The target is a flavin reductase family protein from Hyphomicrobiales: MNAPVVIPPAAVPVGRDLFKTVSSHWPSGVAVVTTAAGDGTLHGLTMSAVIALSLEPMQFLISVDKTSNTLPVLKEKRRFCINFLSSEQRDICMLFASKAADKFASVGHRLSDTGLPMIDGAVSCINCDVNSIIASGDHEIMIGDVRDMEHFGGEPLIHFKRSFHKARPA

The starting design is a 79-residue minibinder: MDVEKLFSEKEIEKLKEFVKYAEEDEEFEITDEELQDFLDNGYVPLGPGYPNPDNMSFEEILEEFLEDIKYERKEKEKQ

Structure prediction before any mutation:
Amino acid sequence: MNAPVVIPPAAVPVGRDLFKTVSSHWPSGVAVVTTAAGDGTLHGLTMSAVIALSLEPMQFLISVDKTSNTLPVLKEKRRFCINFLSSEQRDICMLFASKAADKFASVGHRLSDTGLPMIDGAVSCINCDVNSIIASGDHEIMIGDVRDMEHFGGEPLIHFKRSFHKARPA
Amino acid sequence: MDVEKLFSEKEIEKLKEFVKYAEEDEEFEITDEELQDFLDNGYVPLGPGYPNPDNMSFEEILEEFLEDIKYERKEKEKQ
Repeated sequence: MNAPVVIPPAAVPVGRDLFKTVSSHWPSGVAVVTTAAGDGTLHGLTMSAVIALSLEPMQFLISVDKTSNTLPVLKEKRRFCINFLSSEQRDICMLFASKAADKFASVGHRLSDTGLPMIDGAVSCINCDVNSIIASGDHEIMIGDVRDMEHFGGEPLIHFKRSFHKARPA
Repeated sequence: MDVEKLFSEKEIEKLKEFVKYAEEDEEFEITDEELQDFLDNGYVPLGPGYPNPDNMSFEEILEEFLEDIKYERKEKEKQ
């Protein structure tokens, strides 16, 4: 094999910071996306990259970092549950972003008919079957066909300007 | 009721150590307002420009928080 070509790092630190600023000014809800391994071990990750994609057929889209520990489990299971967090669930949001061991031991949940965690207190839960997976840049897009969903109500957790907010009528 | 507490006592101690580190080692003062906002509202670095959100230590979260406030102050100083 030939020696690899060494390409100098691109000097784009201003561009990265501006990208973060611009993207953080588009407000979003916050979700924990859950799945389960073949042996039943539960997994989940915090995510803001969730889109209600299509009505006919009913589909949601999630965008998952290629380095996510949950991504391989998602790809093997080909099912996920989107748990829209309430304004009272910032602790759950932070937990599922962290390295914490045994995250589900401290989080009230029940299992869907396909064995995926549905987090107690969530605003809504959406169970999906993966339709397609599209690699793009440093993320993988997963389009999920909706199997079932449930709305429980409550105030949503909002992510805006890198911090958490509550929704208020304009 | 205690529904507004976001951080364990251990996490609060790590935050205090981190504030001291920022002042002593990076000569950067995290203001009382920024610290109170962190404590009241929480913080998770979400989005494509941030580390993977399912594998961050609390220390890594604090580092991202510091970088964000450094950038925000720098941008305000340009105005």

The binder lays a long loop, roughly Y43 to M56, across the target. This loop meets a largely nonpolar patch (target M94, A97 and F164) and a polar stretch (target S68 to T70), while the binder's third helix presents acidic side chains to target K20 and R162. All structures and effects on binding described here come from computation, not experiment.

## Trial 1: F7I/G49A

The F7I/G49A variant is predicted to bind the target worse than the running best, here the starting design. F7 originally rests against target M94, and G49 grazes target F19 and K20. The variant cannot be placed reliably, so its contacts are unknown and neither substitution can be singled out.

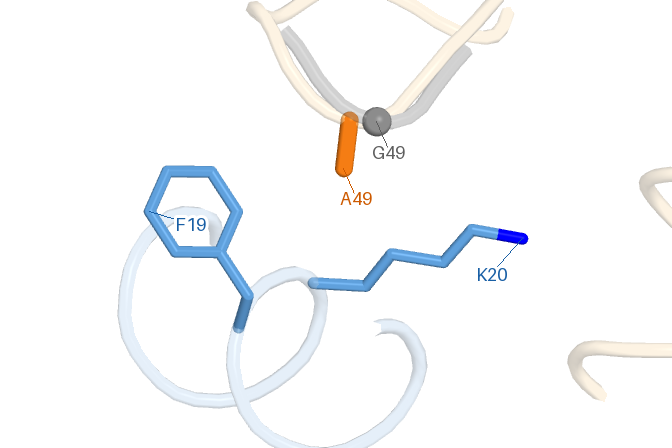
G49A beside target F19 and K20, with the old side chain in gray, the new one in orange and target residues in blue. Each close-up shows one of several predicted models, with close polar atoms joined by dashes; the text follows the consensus of the predictions, so the two can differ.

## Trial 2: Y50F/Y71P

For Y50F/Y71P, the computed result is a loss in binding relative to the running best. Y50 lies against target K20 and hydrogen-bonds to target R162, while Y71 touches target D17. Phenylalanine lacks the hydroxyl for that bond, and proline tends to disrupt helices. Either could matter, but no dependable complex emerges to check.

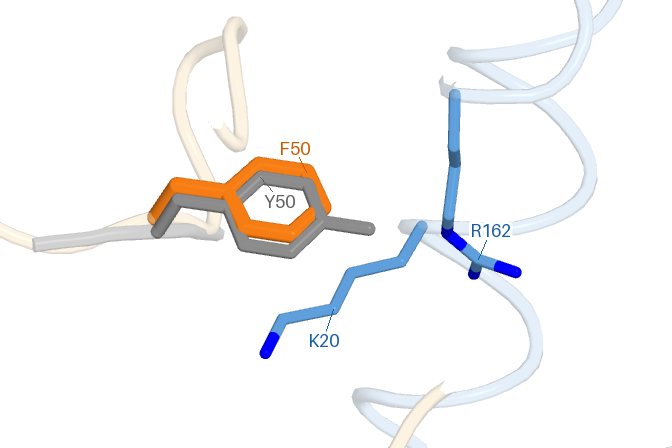
Y50F with target K20 and R162.

## Trial 3: P53A/E75L

Relative to the running best, P53A/E75L is predicted to favor complex formation, and both substitutions are carried forward. Loop residue P53 contacts target A97 and shares a backbone hydrogen bond with it, whereas A53 only brushes target T46, F96 and A97. In the third helix, L75 lightly touches target T21, where E75 has no lasting contact.

Elsewhere, V44 and G49 gain backbone hydrogen bonds to target R162 and R16, respectively. The benefit may come from the loop settling differently, though it cannot be assigned to either substitution alone.

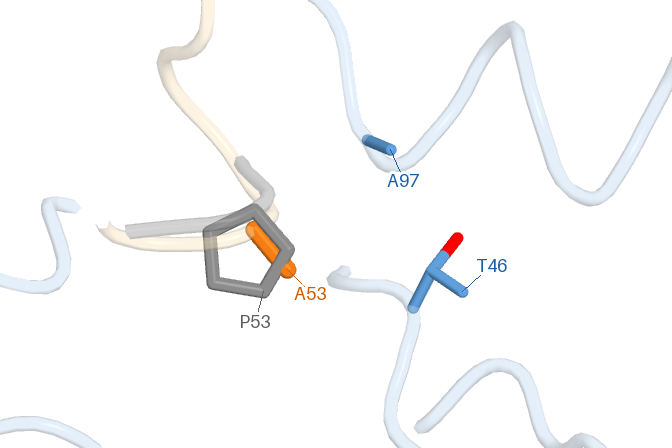
P53A with target T46 and A97.

## Trial 4: F7Y

On this prediction, F7Y would make binding about the same, and the running best is unchanged. Both rings lie against target M94, so the added hydroxyl appears to be tolerated. New salt bridges from binder E64 and D68 to target R16 and K20 bring no clear advantage.

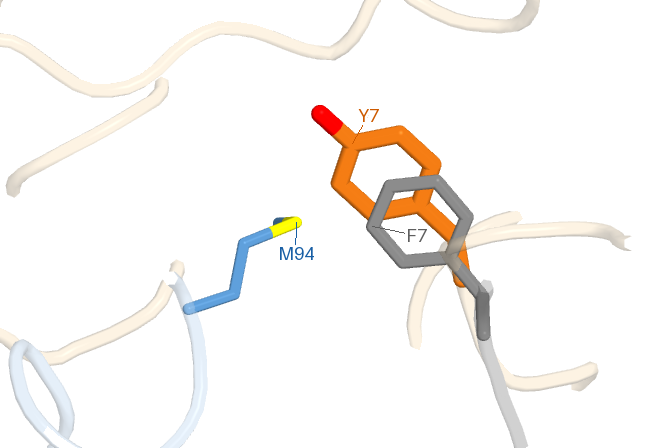
F7Y with target M94.

## Trial 5: Y43D/D68Q

Y43D/D68Q yields a far looser binder in the model. In the running best, both residues press against target R162, and D68 forms a salt bridge with it. The variant has no trustworthy placement, but removing an aromatic neighbor and a charged partner together plausibly undermines the hold on this arginine.

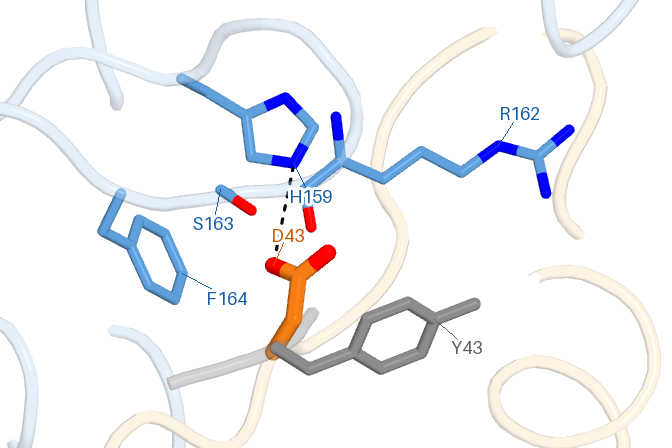
Y43D with target H159, R162, S163 and F164.

## Trial 6: D54M/S57A

The modelled interface after D54M/S57A is far less stable. D54 hydrogen-bonds to the side chains of target S68 and T70 and to the backbone of target N69 and T70, while S57 rests against target K99. Methionine cannot reproduce the carboxylate's network. That is a likely cause, although two residues change and the variant's position is uncertain.

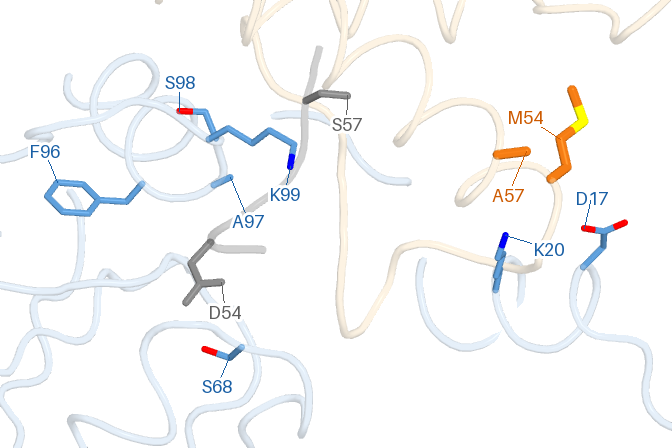
D54M/S57A laid onto the earlier design's pose, with target residues including S68, A97 and K99.

## Trial 7: V44D

The V44D variant is predicted to be a far worse binder than the running best. V44 sits against target F164, and its backbone hydrogen-bonds to target H159 and R162. No convincing complex is found with aspartate, probably because a charge is costly to bury in these nonpolar surroundings.

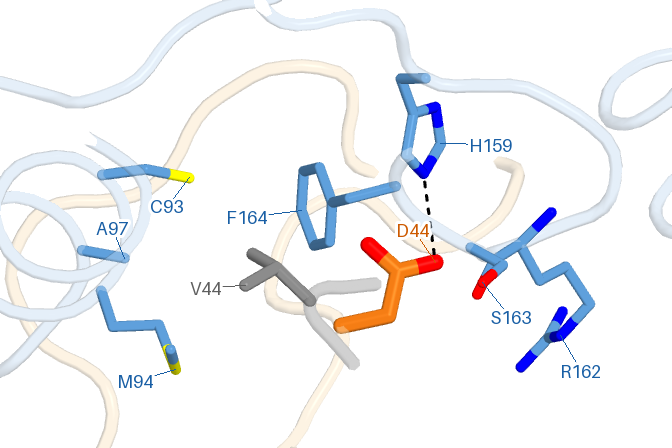
V44D with target residues including M94, A97, H159 and F164.

## Trial 8: G49Q

For G49Q, predicted binding falls below that of the running best. Glutamine trades the glycine's backbone hydrogen bond to target R16 for contact with target F19 and K20 and a hydrogen bond to target S23. However, V44 loses its backbone bond to target R162, and S57 leaves target K99. A side chain here may shift the loop at a cost that outweighs the new contacts.

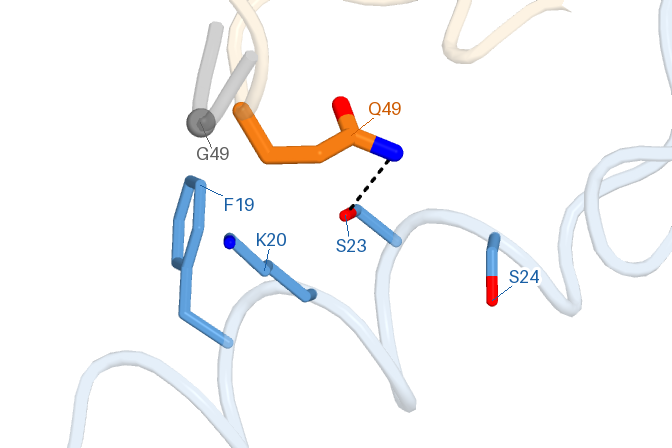
G49Q with target F19, K20, S23 and S24.

## Trial 9: P48L

Relative to the running best, P48L seems in the model to disfavor complex formation. Leucine keeps proline's partners, target F19 and H139, and binder L46 gains contact with target V30 and S48. Yet the V44 bond to target R162 and the S57 contact with target K99 again disappear, suggesting that proline's rigidity helps shape the loop.

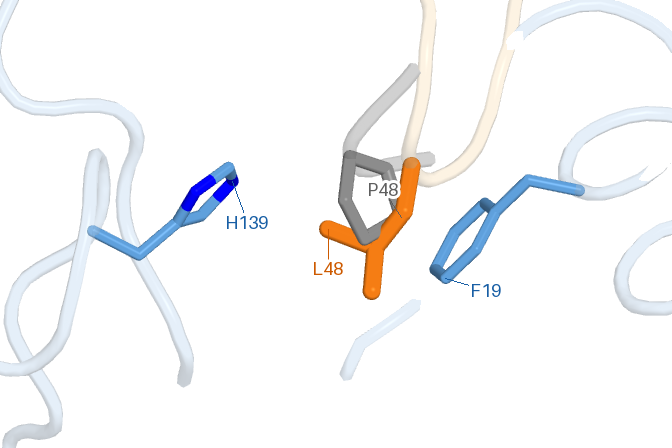
P48L with target F19 and H139.

## Trial 10: A53L/L75M

On this prediction, A53L/L75M would make binding weaker. L53 meets target T46 more firmly than alanine does and makes a backbone hydrogen bond with it, while M75 loses the light touch on target T21. Binder L46 and P48 lose contact with target T46 and H139, and V44 loses its bond to target R162. The larger residue at 53 may displace the loop, but its effect is not isolated.

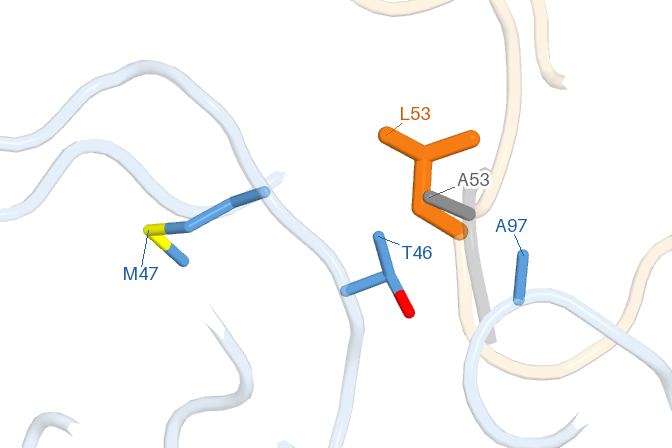
A53L with target T46, M47 and A97.

## Trial 11: N52Q

N52Q is expected to yield a looser binder. In the loop, N52 lies against target D65 and hydrogen-bonds to the backbone of target T67, whereas Q52 merely skims T67. Both carry an amide, so the extra methylene probably puts that group out of position.

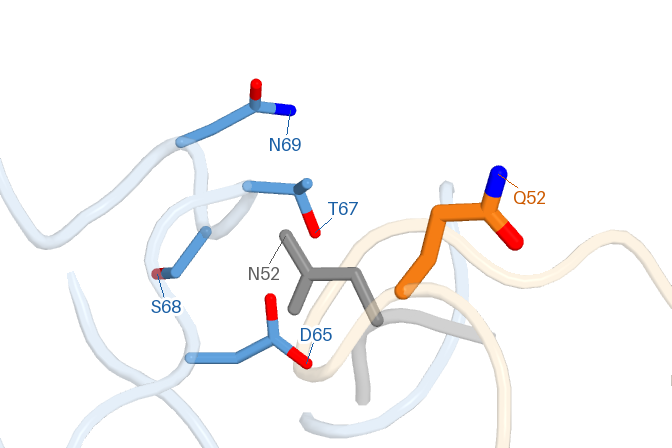
N52Q with target D65, T67, S68 and N69.

## Trial 12: D54R/Y71L

After D54R/Y71L, the computed interface is much less stable. Arginine puts a long, positive hydrogen-bond donor where D54 accepts bonds from target S68 to T70. Leucine removes the ring that covers target D17 and L18. Both changes could hurt, and the variant's placement is too uncertain to separate them.

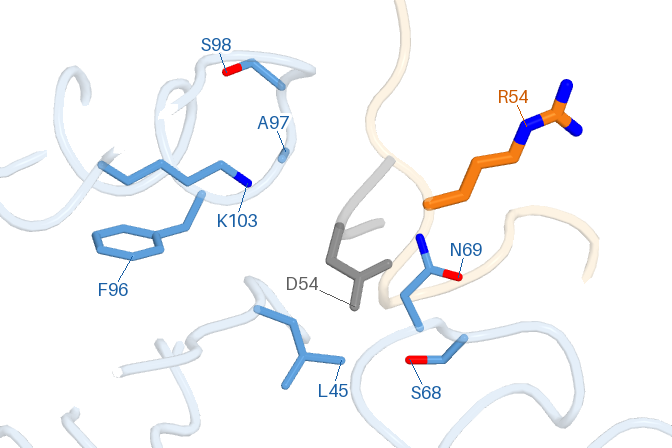
D54R with target residues including L45, S68, N69 and K103.

## Trial 13: L6N

The L6N variant is modelled as a worse binder than the running best. Near the binder's N terminus, L6 touches target R90 and M94, but asparagine retains only R90. A shorter, polar side chain presumably suits the methionine less well, even though V44 picks up contact with it.

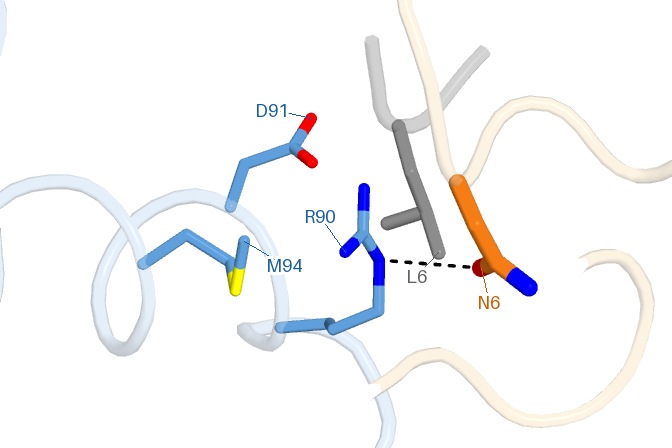
L6N with target R90, D91 and M94.

## Trial 14: E60D

For E60D, the computed result is a gain in binding, and the variant becomes the running best. E60, in the third helix, only grazes target K99, and D60 has no persistent target contact. V44 gains contact with target M94 while F7 loses it, and G49 loses its bond to target R16. These contacts do not explain the improvement.

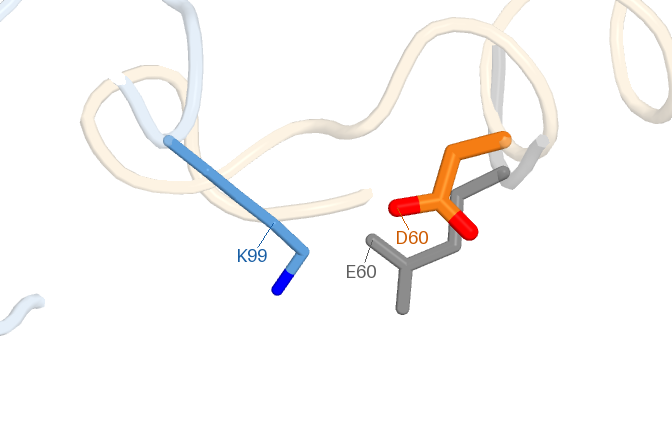
E60D with target K99.

## Trial 15: D54N/D68Y

Relative to the running best, D54N/D68Y is predicted to strongly disfavor complex formation. Asparagine keeps the size of D54 but removes the charge and turns one acceptor into a donor facing target S68 to T70. Tyrosine cannot make the D68 salt bridge to target R162. With both altered and no credible pose, their shares of the loss are unknown.

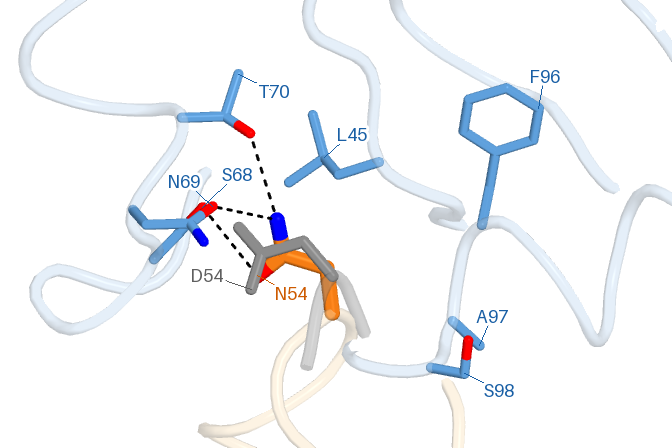
D54N with target residues including L45, S68, N69 and T70.

## Trial 16: A53Q

On this prediction, A53Q would make binding weaker. In the current running best, A53 fits against target T46 and A97 and shares a backbone hydrogen bond with T46. Glutamine loses that bond and makes only glancing contacts, while neighboring N52 parts from target D65. The space appears better suited to a small side chain.

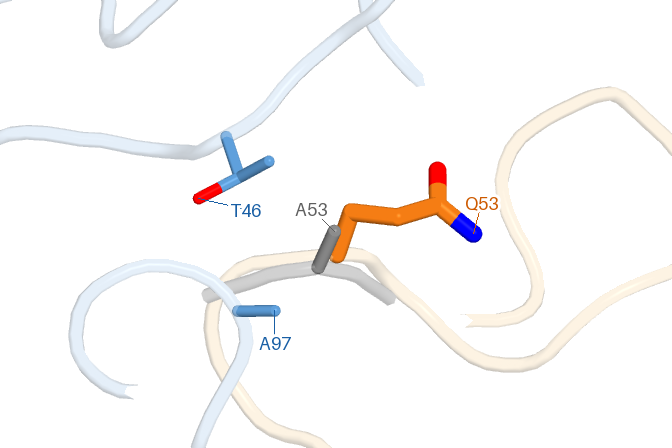
A53Q with target T46 and A97.

## Trial 17: V44L

V44L yields a tighter binder in the model and is carried forward. Leucine preserves valine's contacts with target M94 and F164 and its backbone bonds to target H159 and R162, and it also reaches target A97. Binder L6 regains target M94 as well. A longer hydrocarbon side chain probably fills this nonpolar patch better, consistent with the poor result for aspartate.

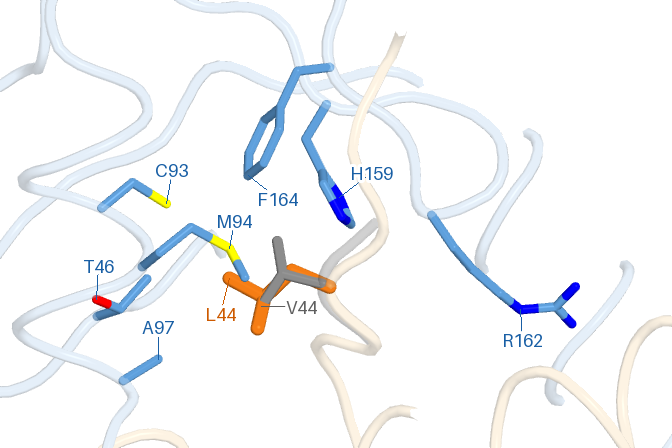
V44L with target residues including M94, A97, H159 and F164.

## Trial 18: E4S/A53E

The predicted interface after E4S/A53E is less stable than in the running best. S4 gives up a faint contact with target R90. E53, like glutamine, loses the backbone bond to target T46 and sits only loosely against T46 and A97, and N52 loses its contacts with target D65 and T67. The resemblance to A53Q points to position 53, though E4S may contribute.

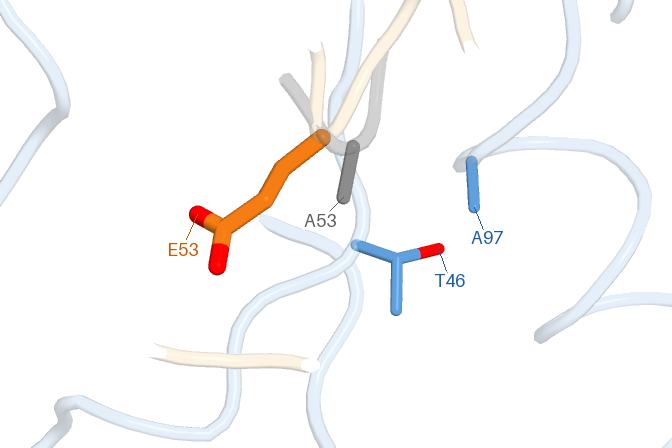
A53E with target T46 and A97.

## What the predictions favor

The best design carries V44L/P53A/E60D/E75L and is predicted to bind far better than the starting design: MDVEKLFSEKEIEKLKEFVKYAEEDEEFEITDEELQDFLDNGYLPLGPGYPNADNMSFEDILEEFLEDIKYERKLKEKQ

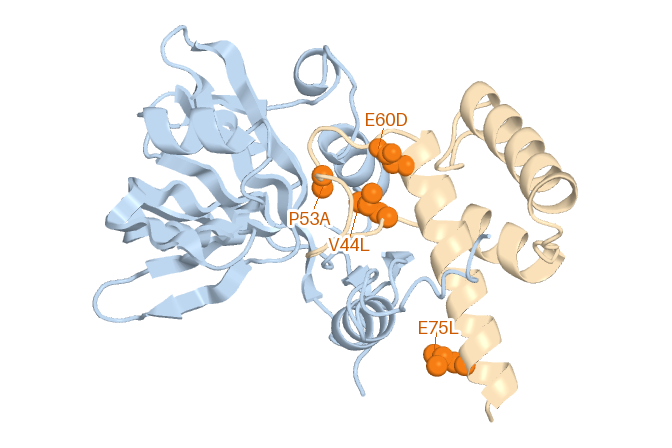
The final complex, with the target in pale blue, the binder in pale orange and side chains that differ from the start as orange spheres.

The predictions favor a closely fitting loop, supported by acidic residues on the third helix. Binder position 44 does best with leucine against target M94, A97 and F164, and leucine at 6 helps cover the same patch. Along the loop, the preferred residues are proline at 48, glycine at 49, asparagine at 52 and a small alanine at 53. Position 7 accepts either phenylalanine or tyrosine, and aspartate is favored at 60 for reasons that remain unclear.

D54 appears to anchor the loop at target S68 to T70, while Y43, Y50, D68 and E72 surround target R162, and Y71 covers target D17 and L18. Support for keeping these is less direct, since they change only in paired substitutions or, for E72, not at all. The changes to avoid are a negative charge at 44, a polar residue at 6, longer side chains at 48, 49, 52 or 53, and probably any loss of the carboxylates at 54 and 68.